Computational notebook: a 63-residue minibinder against a DUF3757 domain-containing protein

The target is a DUF3757 domain-containing protein from Candidatus Fukatsuia, and the binder is a small helical protein of 63 residues. Every structure and every outcome here is computed; none has been measured at the bench.

Target sequence: MKVSHALFMIVSYMSVTSSWAIDGSCPPSSQITKQCNDKECTYTATYPPEGLGWTSARQRKENLDNSRPELNFKEAIILIDKKVAPFVCVYSSAGYDNKDLRLLVSSPVKSTVNKDSNHWKENKQLNRWSCVDSDPASCVFEYSQ
Starting binder sequence: DEDENETFEQLYRRVRKAFRKFIARLKKGSEKNKEDADIYEDIFEVYGDSRAGLRAILLLIKA

Predicted starting complex, target first:
Amino acid sequence: MKVSHALFMIVSYMSVTSSWAIDGSCPPSSQITKQCNDKECTYTATYPPEGLGWTSARQRKENLDNSRPELNFKEAIILIDKKVAPFVCVYSSAGYDNKDLRLLVSSPVKSTVNKDSNHWKENKQLNRWSCVDSDPASCVFEYSQ
Amino acid sequence: DEDENETFEQLYRRVRKAFRKFIARLKKGSEKNKEDADIYEDIFEVYGDSRAGLRAILLLIKA
Repeated sequence: MKVSHALFMIVSYMSVTSSWAIDGSCPPSSQITKQCNDKECTYTATYPPEGLGWTSARQRKENLDNSRPELNFKEAIILIDKKVAPFVCVYSSAGYDNKDLRLLVSSPVKSTVNKDSNHWKENKQLNRWSCVDSDPASCVFEYSQ
Repeated sequence: DEDENETFEQLYRRVRKAFRKFIARLKKGSEKNKEDADIYEDIFEVYGDSRAGLRAILLLIKA
């Protein structure tokens, strides 16, 4: 029952104030794991913060460069809209063709820039916020569920 | 909800059609067409496996 699940989530926070925005940031590259079957791989992480899942689109194995296993964080992006603001983490690719790897929160959340951060730049022409930094912890967002 | 009779396959096709139109409009209006399109394609692939994800895609592309 949809109402029962929503009520259960609300009950989990009843002992806390009415404000429950949560801080998050892109996974450090060391926390990203690669999971493959015989044709495709996905990249996943289980935090940050604890309880927030991250996943990539499926990557075909022949498009991956196994000689370059490391990913390096490049940029965080918040796509702006009224109801859904997807948060996108961009890493330098382990891929054959220099394509970047993108991680998304596994379930859609509404994301906004953290008010106390100076690292975010608004691009009004592309309707997004961008945070370019080598350290993903510099790109803090707030979300609620 | 009048959409409750819609199968997952019917919803997927409807959302995919709307998404294709959105991608076309994005490329027409953007200086960085390839990168923007790639980002949205990844979003569609990650969220397009469920009814909830497909509805989130609809909300995103209507904004």

The site poses a mixed chemical problem. The target offers a greasy surface built from Leu79, Val84, Pro86, Leu104 and Pro108, but sets three arginines, Arg58, Arg102 and Arg128, around it. A binder has to cover the first group with nonpolar side chains and answer the second with acids, from neighbouring positions. The starting design does this mostly with its second helix, while its third helix covers Val84, Pro86 and Pro108. Each mutant below is built on the incumbent, the best design so far, and compared with it.

1. A63S. Predicted binding strength for this mutant seems level with that of the incumbent, which stays. Residue 63 is the binder's last, in a loop at the edge of the interface. The original alanine only grazes the target's Asp81 and Lys82; the serine rests more firmly against Lys82. A small polar group at a chain end probably has little to work with.

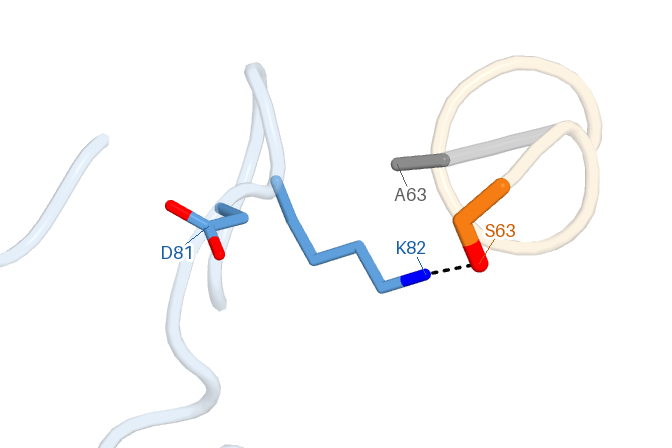
Close-up of A63S, with the old side chain in gray, the new one in orange and the target's Asp81 and Lys82 in blue. Here and below, any dashes link polar atoms that lie close in one sampled model; only those that persist from model to model count as bonds in the text.

2. E45D. Verdict, as modelled: an improved binder, and the new incumbent. Residue 45 is on the binder's second helix, facing the target's Ala57 and Arg58. Glutamate packs against both, forms a salt bridge with Arg58 and hydrogen-bonds to that residue's backbone. Aspartate, one carbon shorter, keeps every one of these contacts, so the contact picture doesn't explain the gain.

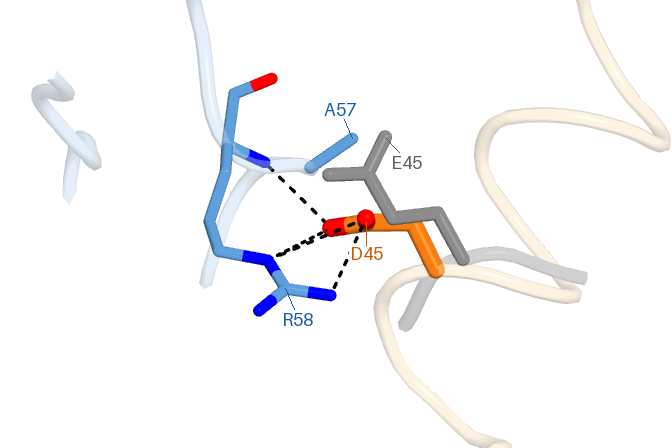
Close-up of E45D beside the target's Ala57 and Arg58.

3. Y40F, D45Y and Y47L, made together. Predicted change in binding: a decrease, so the incumbent stays. All three are on the binder's second helix. Phe40 still covers the target's Leu79. Tyr45 keeps a hydrogen bond to the target's Arg58 but has no charge to pair with it. Leu47 still touches Ser107 and Pro108 but loses the hydrogen bond that Tyr47 makes to the backbone of Val105. The lost salt bridge may contribute, though the mutant can't say which change does the harm.

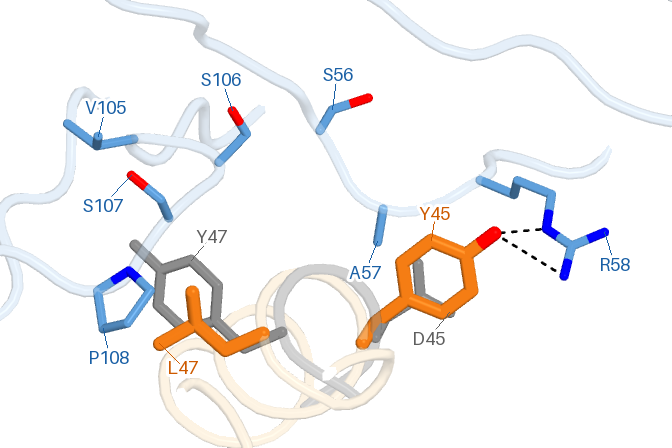
Close-up of Y47L and D45Y, with the target's Ser56, Ala57, Arg58, Val105, Ser106, Ser107 and Pro108.

4. Y47F. As far as predicted binding goes, this change is neutral, and the incumbent keeps its tyrosine. Position 47 on the second helix lies over the target's Ser107 and Pro108. Phenylalanine still packs there but gives up the tyrosine's hydrogen bond to the Val105 backbone. Keeping the aromatic ring probably matters more here than keeping the hydroxyl.

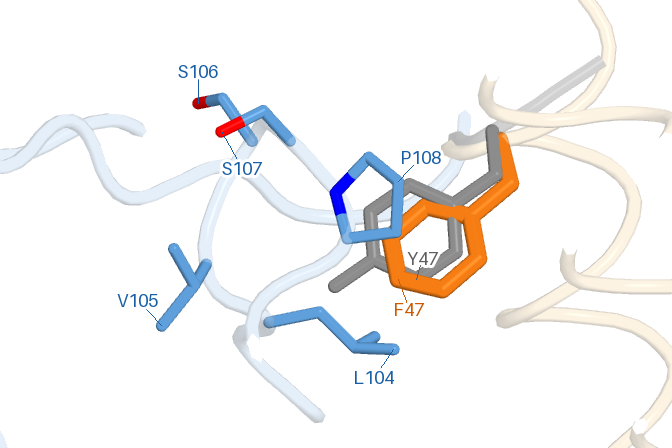
Close-up of Y47F near the target's Leu104, Val105, Ser106, Ser107 and Pro108.

5. I39D, A56L and A63K, made together. The predicted binding outlook is negative, and the incumbent stays. Ile39, on the second helix, packs on the target's Arg102. Asp39 gains salt bridges with Arg102 and Arg128, but the binder's Asp42 loses its own with Arg102. On the third helix, Leu56 reaches Val84 as well as Pro108, and Lys63 only grazes Asp81. The new acid may simply compete with Asp42 for the same arginine; the three changes can't be separated.

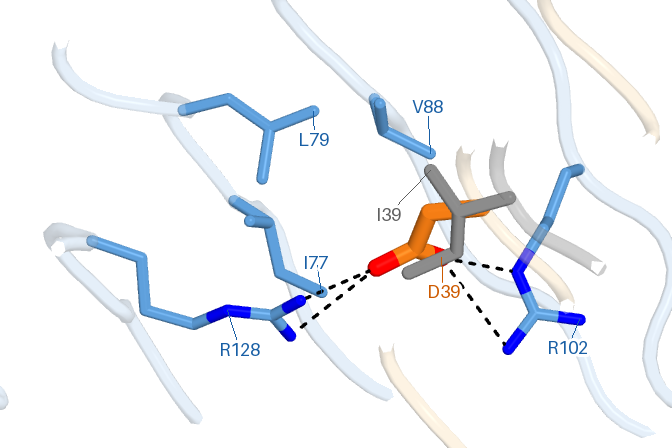
Close-up of I39D, with the target's Ile77, Leu79, Val88, Arg102 and Arg128.

6. D42E, V46S and G53I, made together. Predicted binding strength seems far lower than the incumbent's, which stays. In the incumbent, Asp42 on the second helix pairs with the target's Arg102, Val46 on the same helix covers Thr55 and Leu104, and Gly53 at the third helix lies close to Pro108. The model can't place this mutant reliably on the target, so its new contacts can't be read, and no one change can be blamed from this result alone.

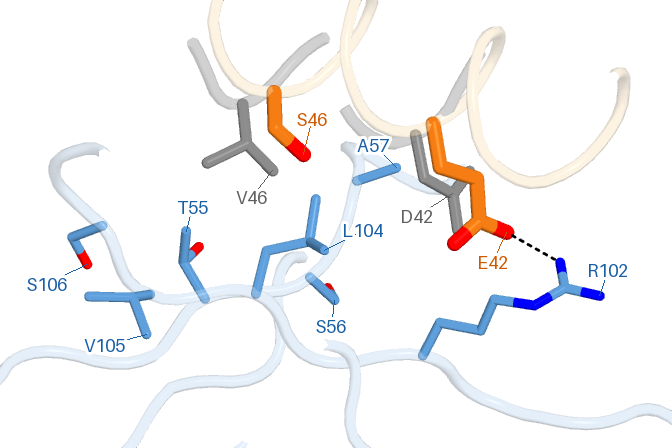
Close-up of V46S and D42E, with the target's Thr55, Ser56, Ala57, Arg102, Leu104, Val105 and Ser106.

7. V46S. Verdict, as modelled: a badly impaired binder, and the incumbent stays. This isolates one change from the previous mutant. Valine packs on the target's Thr55 and Leu104; serine has only faint contact with either. The binder's Asp49 picks up a salt bridge with Arg58, which evidently doesn't compensate. The likely reason is that a small polar side chain is a poor partner for Leu104. This single change is enough to account for a large loss, leaving D42E and G53I unjudged.

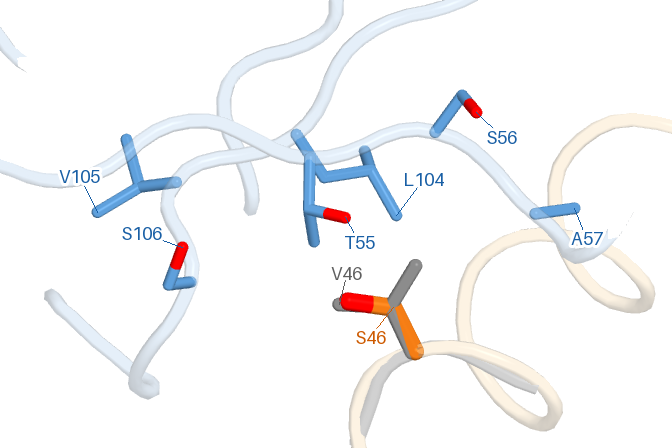
Close-up of V46S, with the target's Thr55, Ser56, Ala57, Leu104, Val105 and Ser106.

8. D38Y. Predicted change in binding: none, and the incumbent stays. Asp38 is on the second helix, at the rim, where it only brushes the target's Arg102. Tyrosine brushes Lys99 too. Elsewhere the binder's Ile39 loses its packing on Arg102, and its Glu35 ends up near the target's Asp100, a like charge. Contacts this light at the rim probably carry little weight either way.

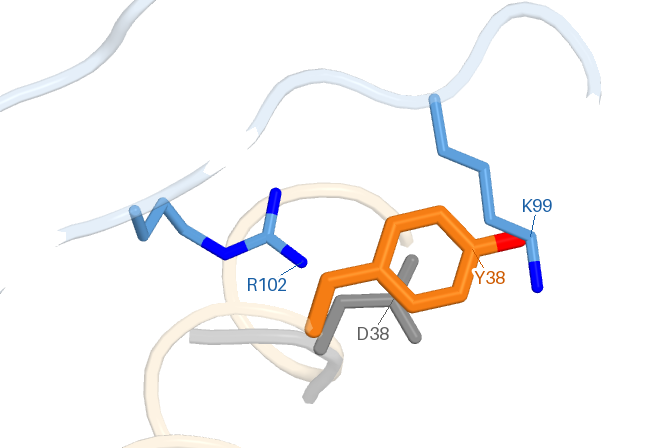
Close-up of D38Y near the target's Lys99 and Arg102.

9. Y40H. This change is neutral for binding, by prediction, and the incumbent stays. Tyr40, on the second helix, packs on the target's Leu79; the smaller, more polar histidine touches it only lightly. Around it, the binder's Asp36 lets go of Arg128 while Glu35 takes up a salt bridge with that same arginine, though it also lies near the target's Glu75. The exchange of one acid for another may help to keep the balance level.

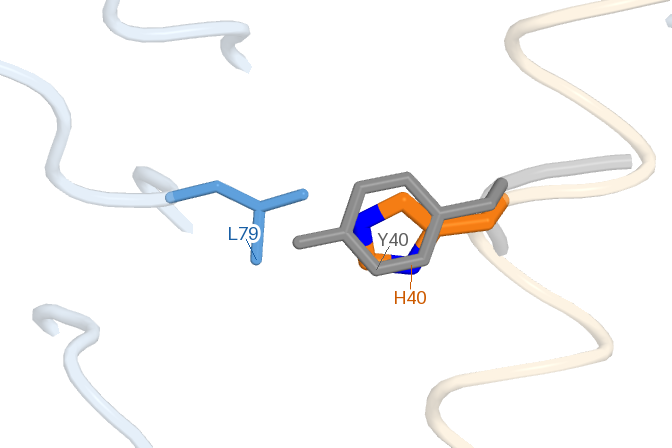
Close-up of Y40H beside the target's Leu79.

10. Y47W. The predicted binding outlook is positive, and this mutant becomes the incumbent, carrying Asp45 and Trp47. Tyrosine at 47 packs on the target's Ser107 and Pro108. Tryptophan keeps Pro108 and the hydrogen bond to the Val105 backbone, and adds Val84 and Pro86 in place of Ser107. The binder's Leu60 also gains contact with Val84. A larger aromatic surface over nonpolar residues is the probable source of the gain.

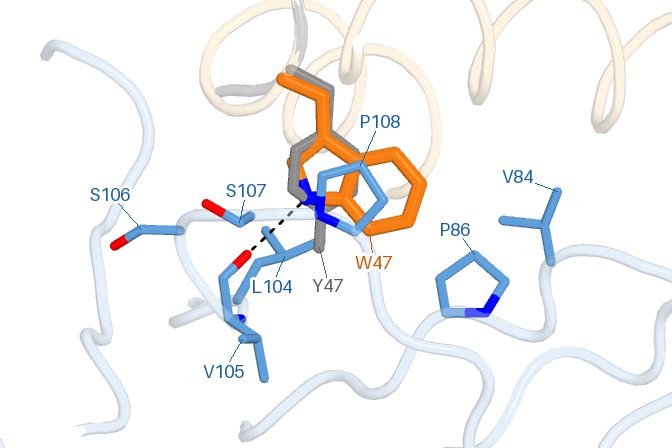
Close-up of Y47W, with the target's Val84, Pro86, Leu104, Val105, Ser106, Ser107 and Pro108.

11. L59A. Predicted binding strength seems level with the incumbent's, which stays. Leu59 is on the third helix and packs on the target's Val84. Alanine, much smaller, hardly reaches it. Since Trp47 and Leu60 of the binder also cover Val84, the leucine's share may be dispensable.

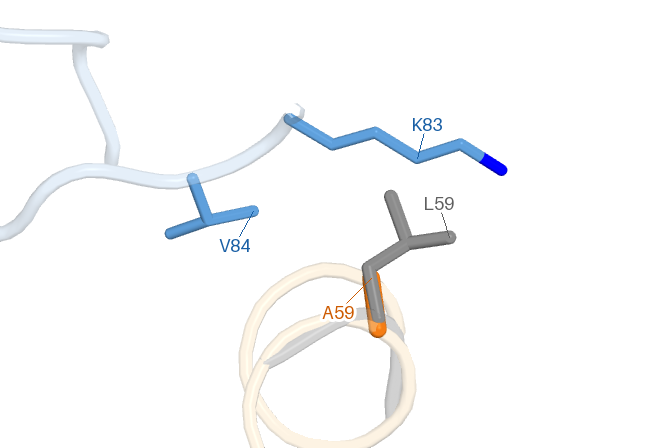
Close-up of L59A near the target's Lys83 and Val84.

12. D36I, I43D and L60F, made together. Verdict, as modelled: a badly impaired binder, and the incumbent stays. In the incumbent, Asp36 pairs with the target's Arg128, Ile43 packs on Pro86 and Leu104, and Leu60 on the third helix covers Asp81, Val84 and Pro86. The prediction gives no dependable placement for the mutant, so its contacts remain unknown. A charge at 43, facing nonpolar residues, is a reasonable suspect, but the changes aren't separated.

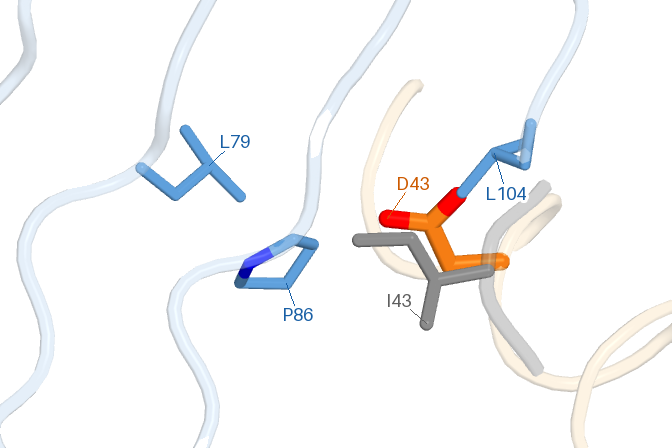
Close-up of I43D, the mutant laid onto the earlier design's pose, with the target's Leu79, Pro86 and Leu104.

13. D38V. Predicted change in binding: none, and the incumbent stays. Valine at this rim position packs on the target's Arg102, where aspartate only brushes it. The outcome matches that of the tyrosine tried here earlier, so position 38 seems indifferent to acid, aromatic or small nonpolar side chains.

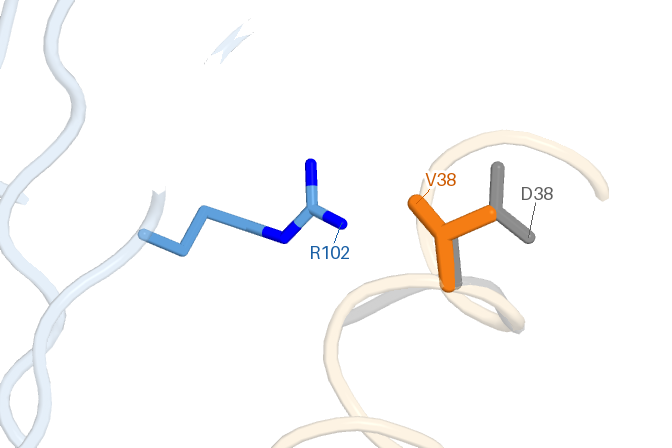
Close-up of D38V beside the target's Arg102.

14. E35K. For predicted binding, this change is neutral, and the incumbent stays. Glu35, near the start of the second helix, has no lasting contact with the target in this incumbent, and neither does the lysine. Reversing a charge that touches nothing would be expected to matter little.

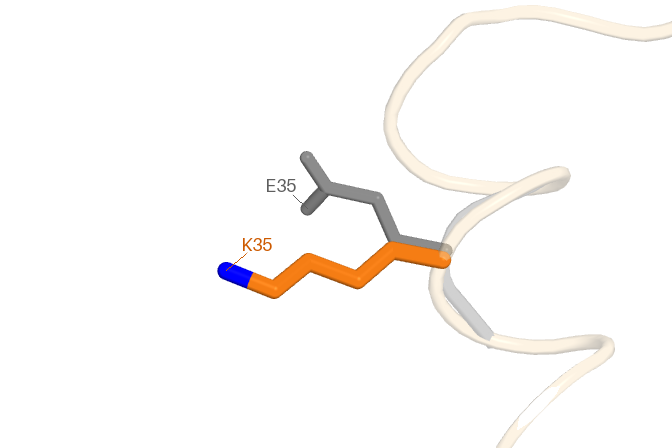
Close-up of E35K, where no target residue is close enough to be drawn.

15. S30G, D36L and G48K, made together. The predicted binding outlook is positive, and all three changes pass into the new incumbent. Residue 30, in a loop, touches no target residue before or after. At 36, the aspartate's salt bridge with the target's Arg128 disappears and leucine lightly meets Leu79, while the binder's Glu35 takes over the pairing with Arg128. Lys48 comes near the target's Arg58, a like charge that shouldn't help by itself. The handover to Glu35 may offset the lost acid, but the contacts don't show which change earns the gain.

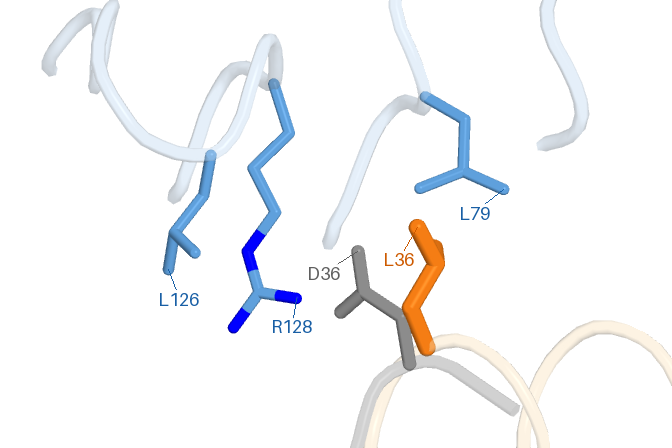
Close-up of D36L, with the target's Leu79, Leu126 and Arg128.

16. D45S. Predicted binding strength seems level with the incumbent's, which stays. Serine still packs on the target's Ala57 and hydrogen-bonds to the Arg58 backbone, but it loses the salt bridge and the packing on Arg58 itself. That salt bridge is probably worth less than it looks in this context.

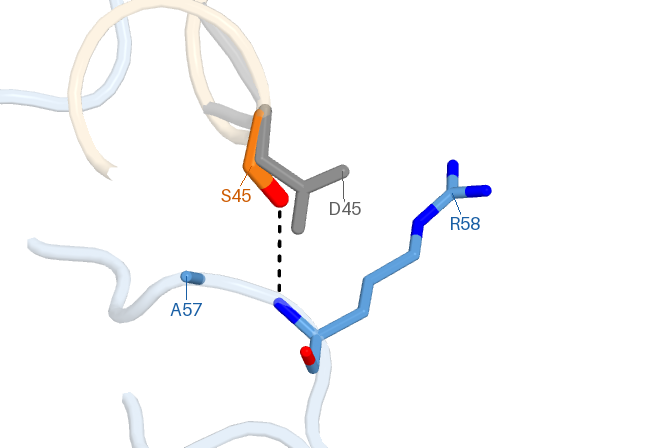
Close-up of D45S beside the target's Ala57 and Arg58.

17. L60W. Verdict, as modelled: a badly impaired binder, and the incumbent stays. Leu60, on the third helix, packs on the target's Asp81, Val84 and Pro86. Tryptophan keeps the last two and loses Asp81. That difference looks too small to explain so large a fall; the bulk of the new side chain may be hard to accommodate.

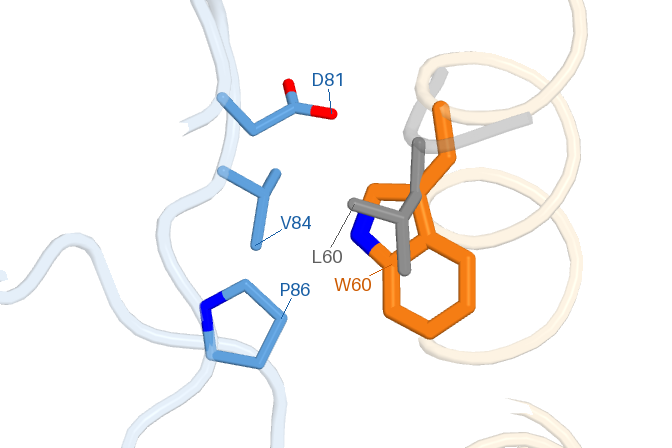
Close-up of L60W, with the target's Asp81, Val84 and Pro86.

18. A63Q. Predicted change in binding: none, and the incumbent stays. At the chain's end, glutamine touches the target's Asp81 as lightly as alanine does. A longer polar side chain finds no new partner, in keeping with the level result for serine.

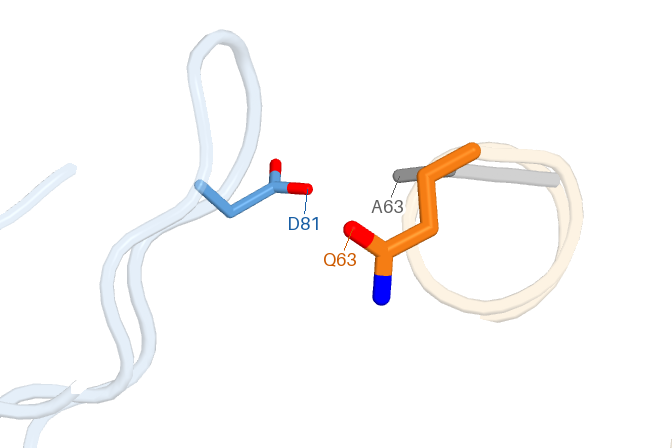
Close-up of A63Q near the target's Asp81.

19. D45E. This change is neutral as far as predicted binding goes, and the incumbent stays. It restores the original glutamate, which keeps Ala57 and the salt bridge with the target's Arg58 but not the hydrogen bond to that residue's backbone. The earlier advantage of aspartate over glutamate doesn't reappear here, so it may depend on the surrounding sequence.

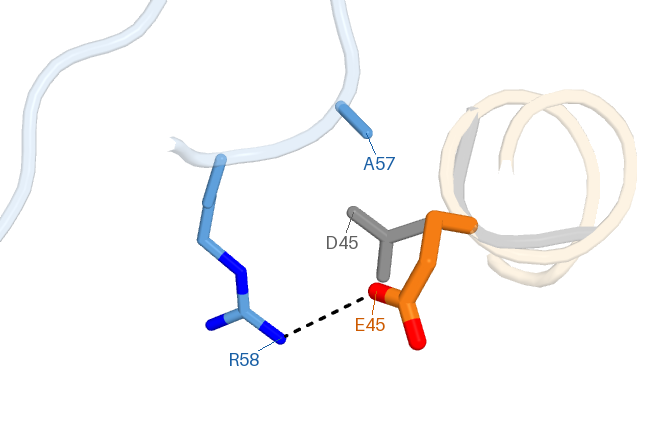
Close-up of D45E beside the target's Ala57 and Arg58.

The best design overall is therefore the mutant from entry 15, which carries S30G, D36L, E45D, Y47W and G48K. It is predicted to bind far better than the starting design.

Final binder sequence: DEDENETFEQLYRRVRKAFRKFIARLKKGGEKNKELADIYEDIFDVWKDSRAGLRAILLLIKA

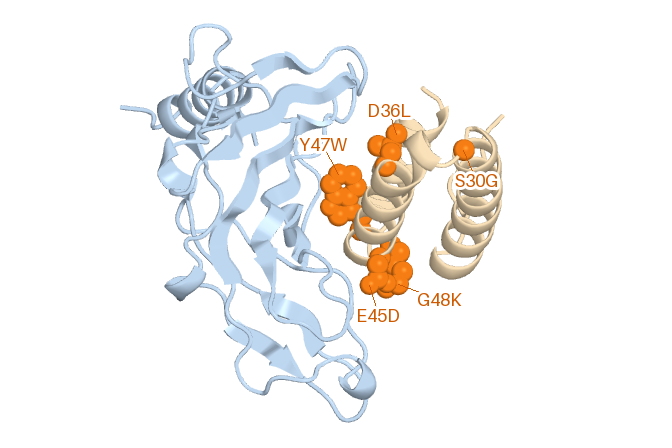
The whole final complex, with the target in pale blue, the binder in pale orange and the side chains that differ from the start as orange spheres.

What this target wants from a binder, as far as the predictions go, is a nonpolar core with acids around it. Position 46 needs a nonpolar side chain such as valine against Leu104; serine there is costly even alone. Position 47 favors a large aromatic: tryptophan leads, while tyrosine and phenylalanine rank level with each other. Position 60 favors leucine over the target's Val84 and Pro86, and tryptophan is to be avoided.

Isoleucines at 43 and 39 look worth keeping, but the evidence is weaker, because aspartate was tried at each only alongside other changes. The same caution covers Asp42, which pairs with Arg102.

Position 45 accepts aspartate, glutamate or serine in the final setting, so a salt bridge to Arg58 is optional there. Arg128 can be answered from 36 or 35. With Leu36 in place, Glu35 is the sensible choice, although lysine at 35 was level before that leucine arrived. Positions 38, 59 and 63 tolerate the single changes tried, as does 40, and are better places to adjust other properties than to seek affinity. Above all, the predictions advise against putting polar groups where the target is greasy, and against assuming that more bulk or more salt bridges always help.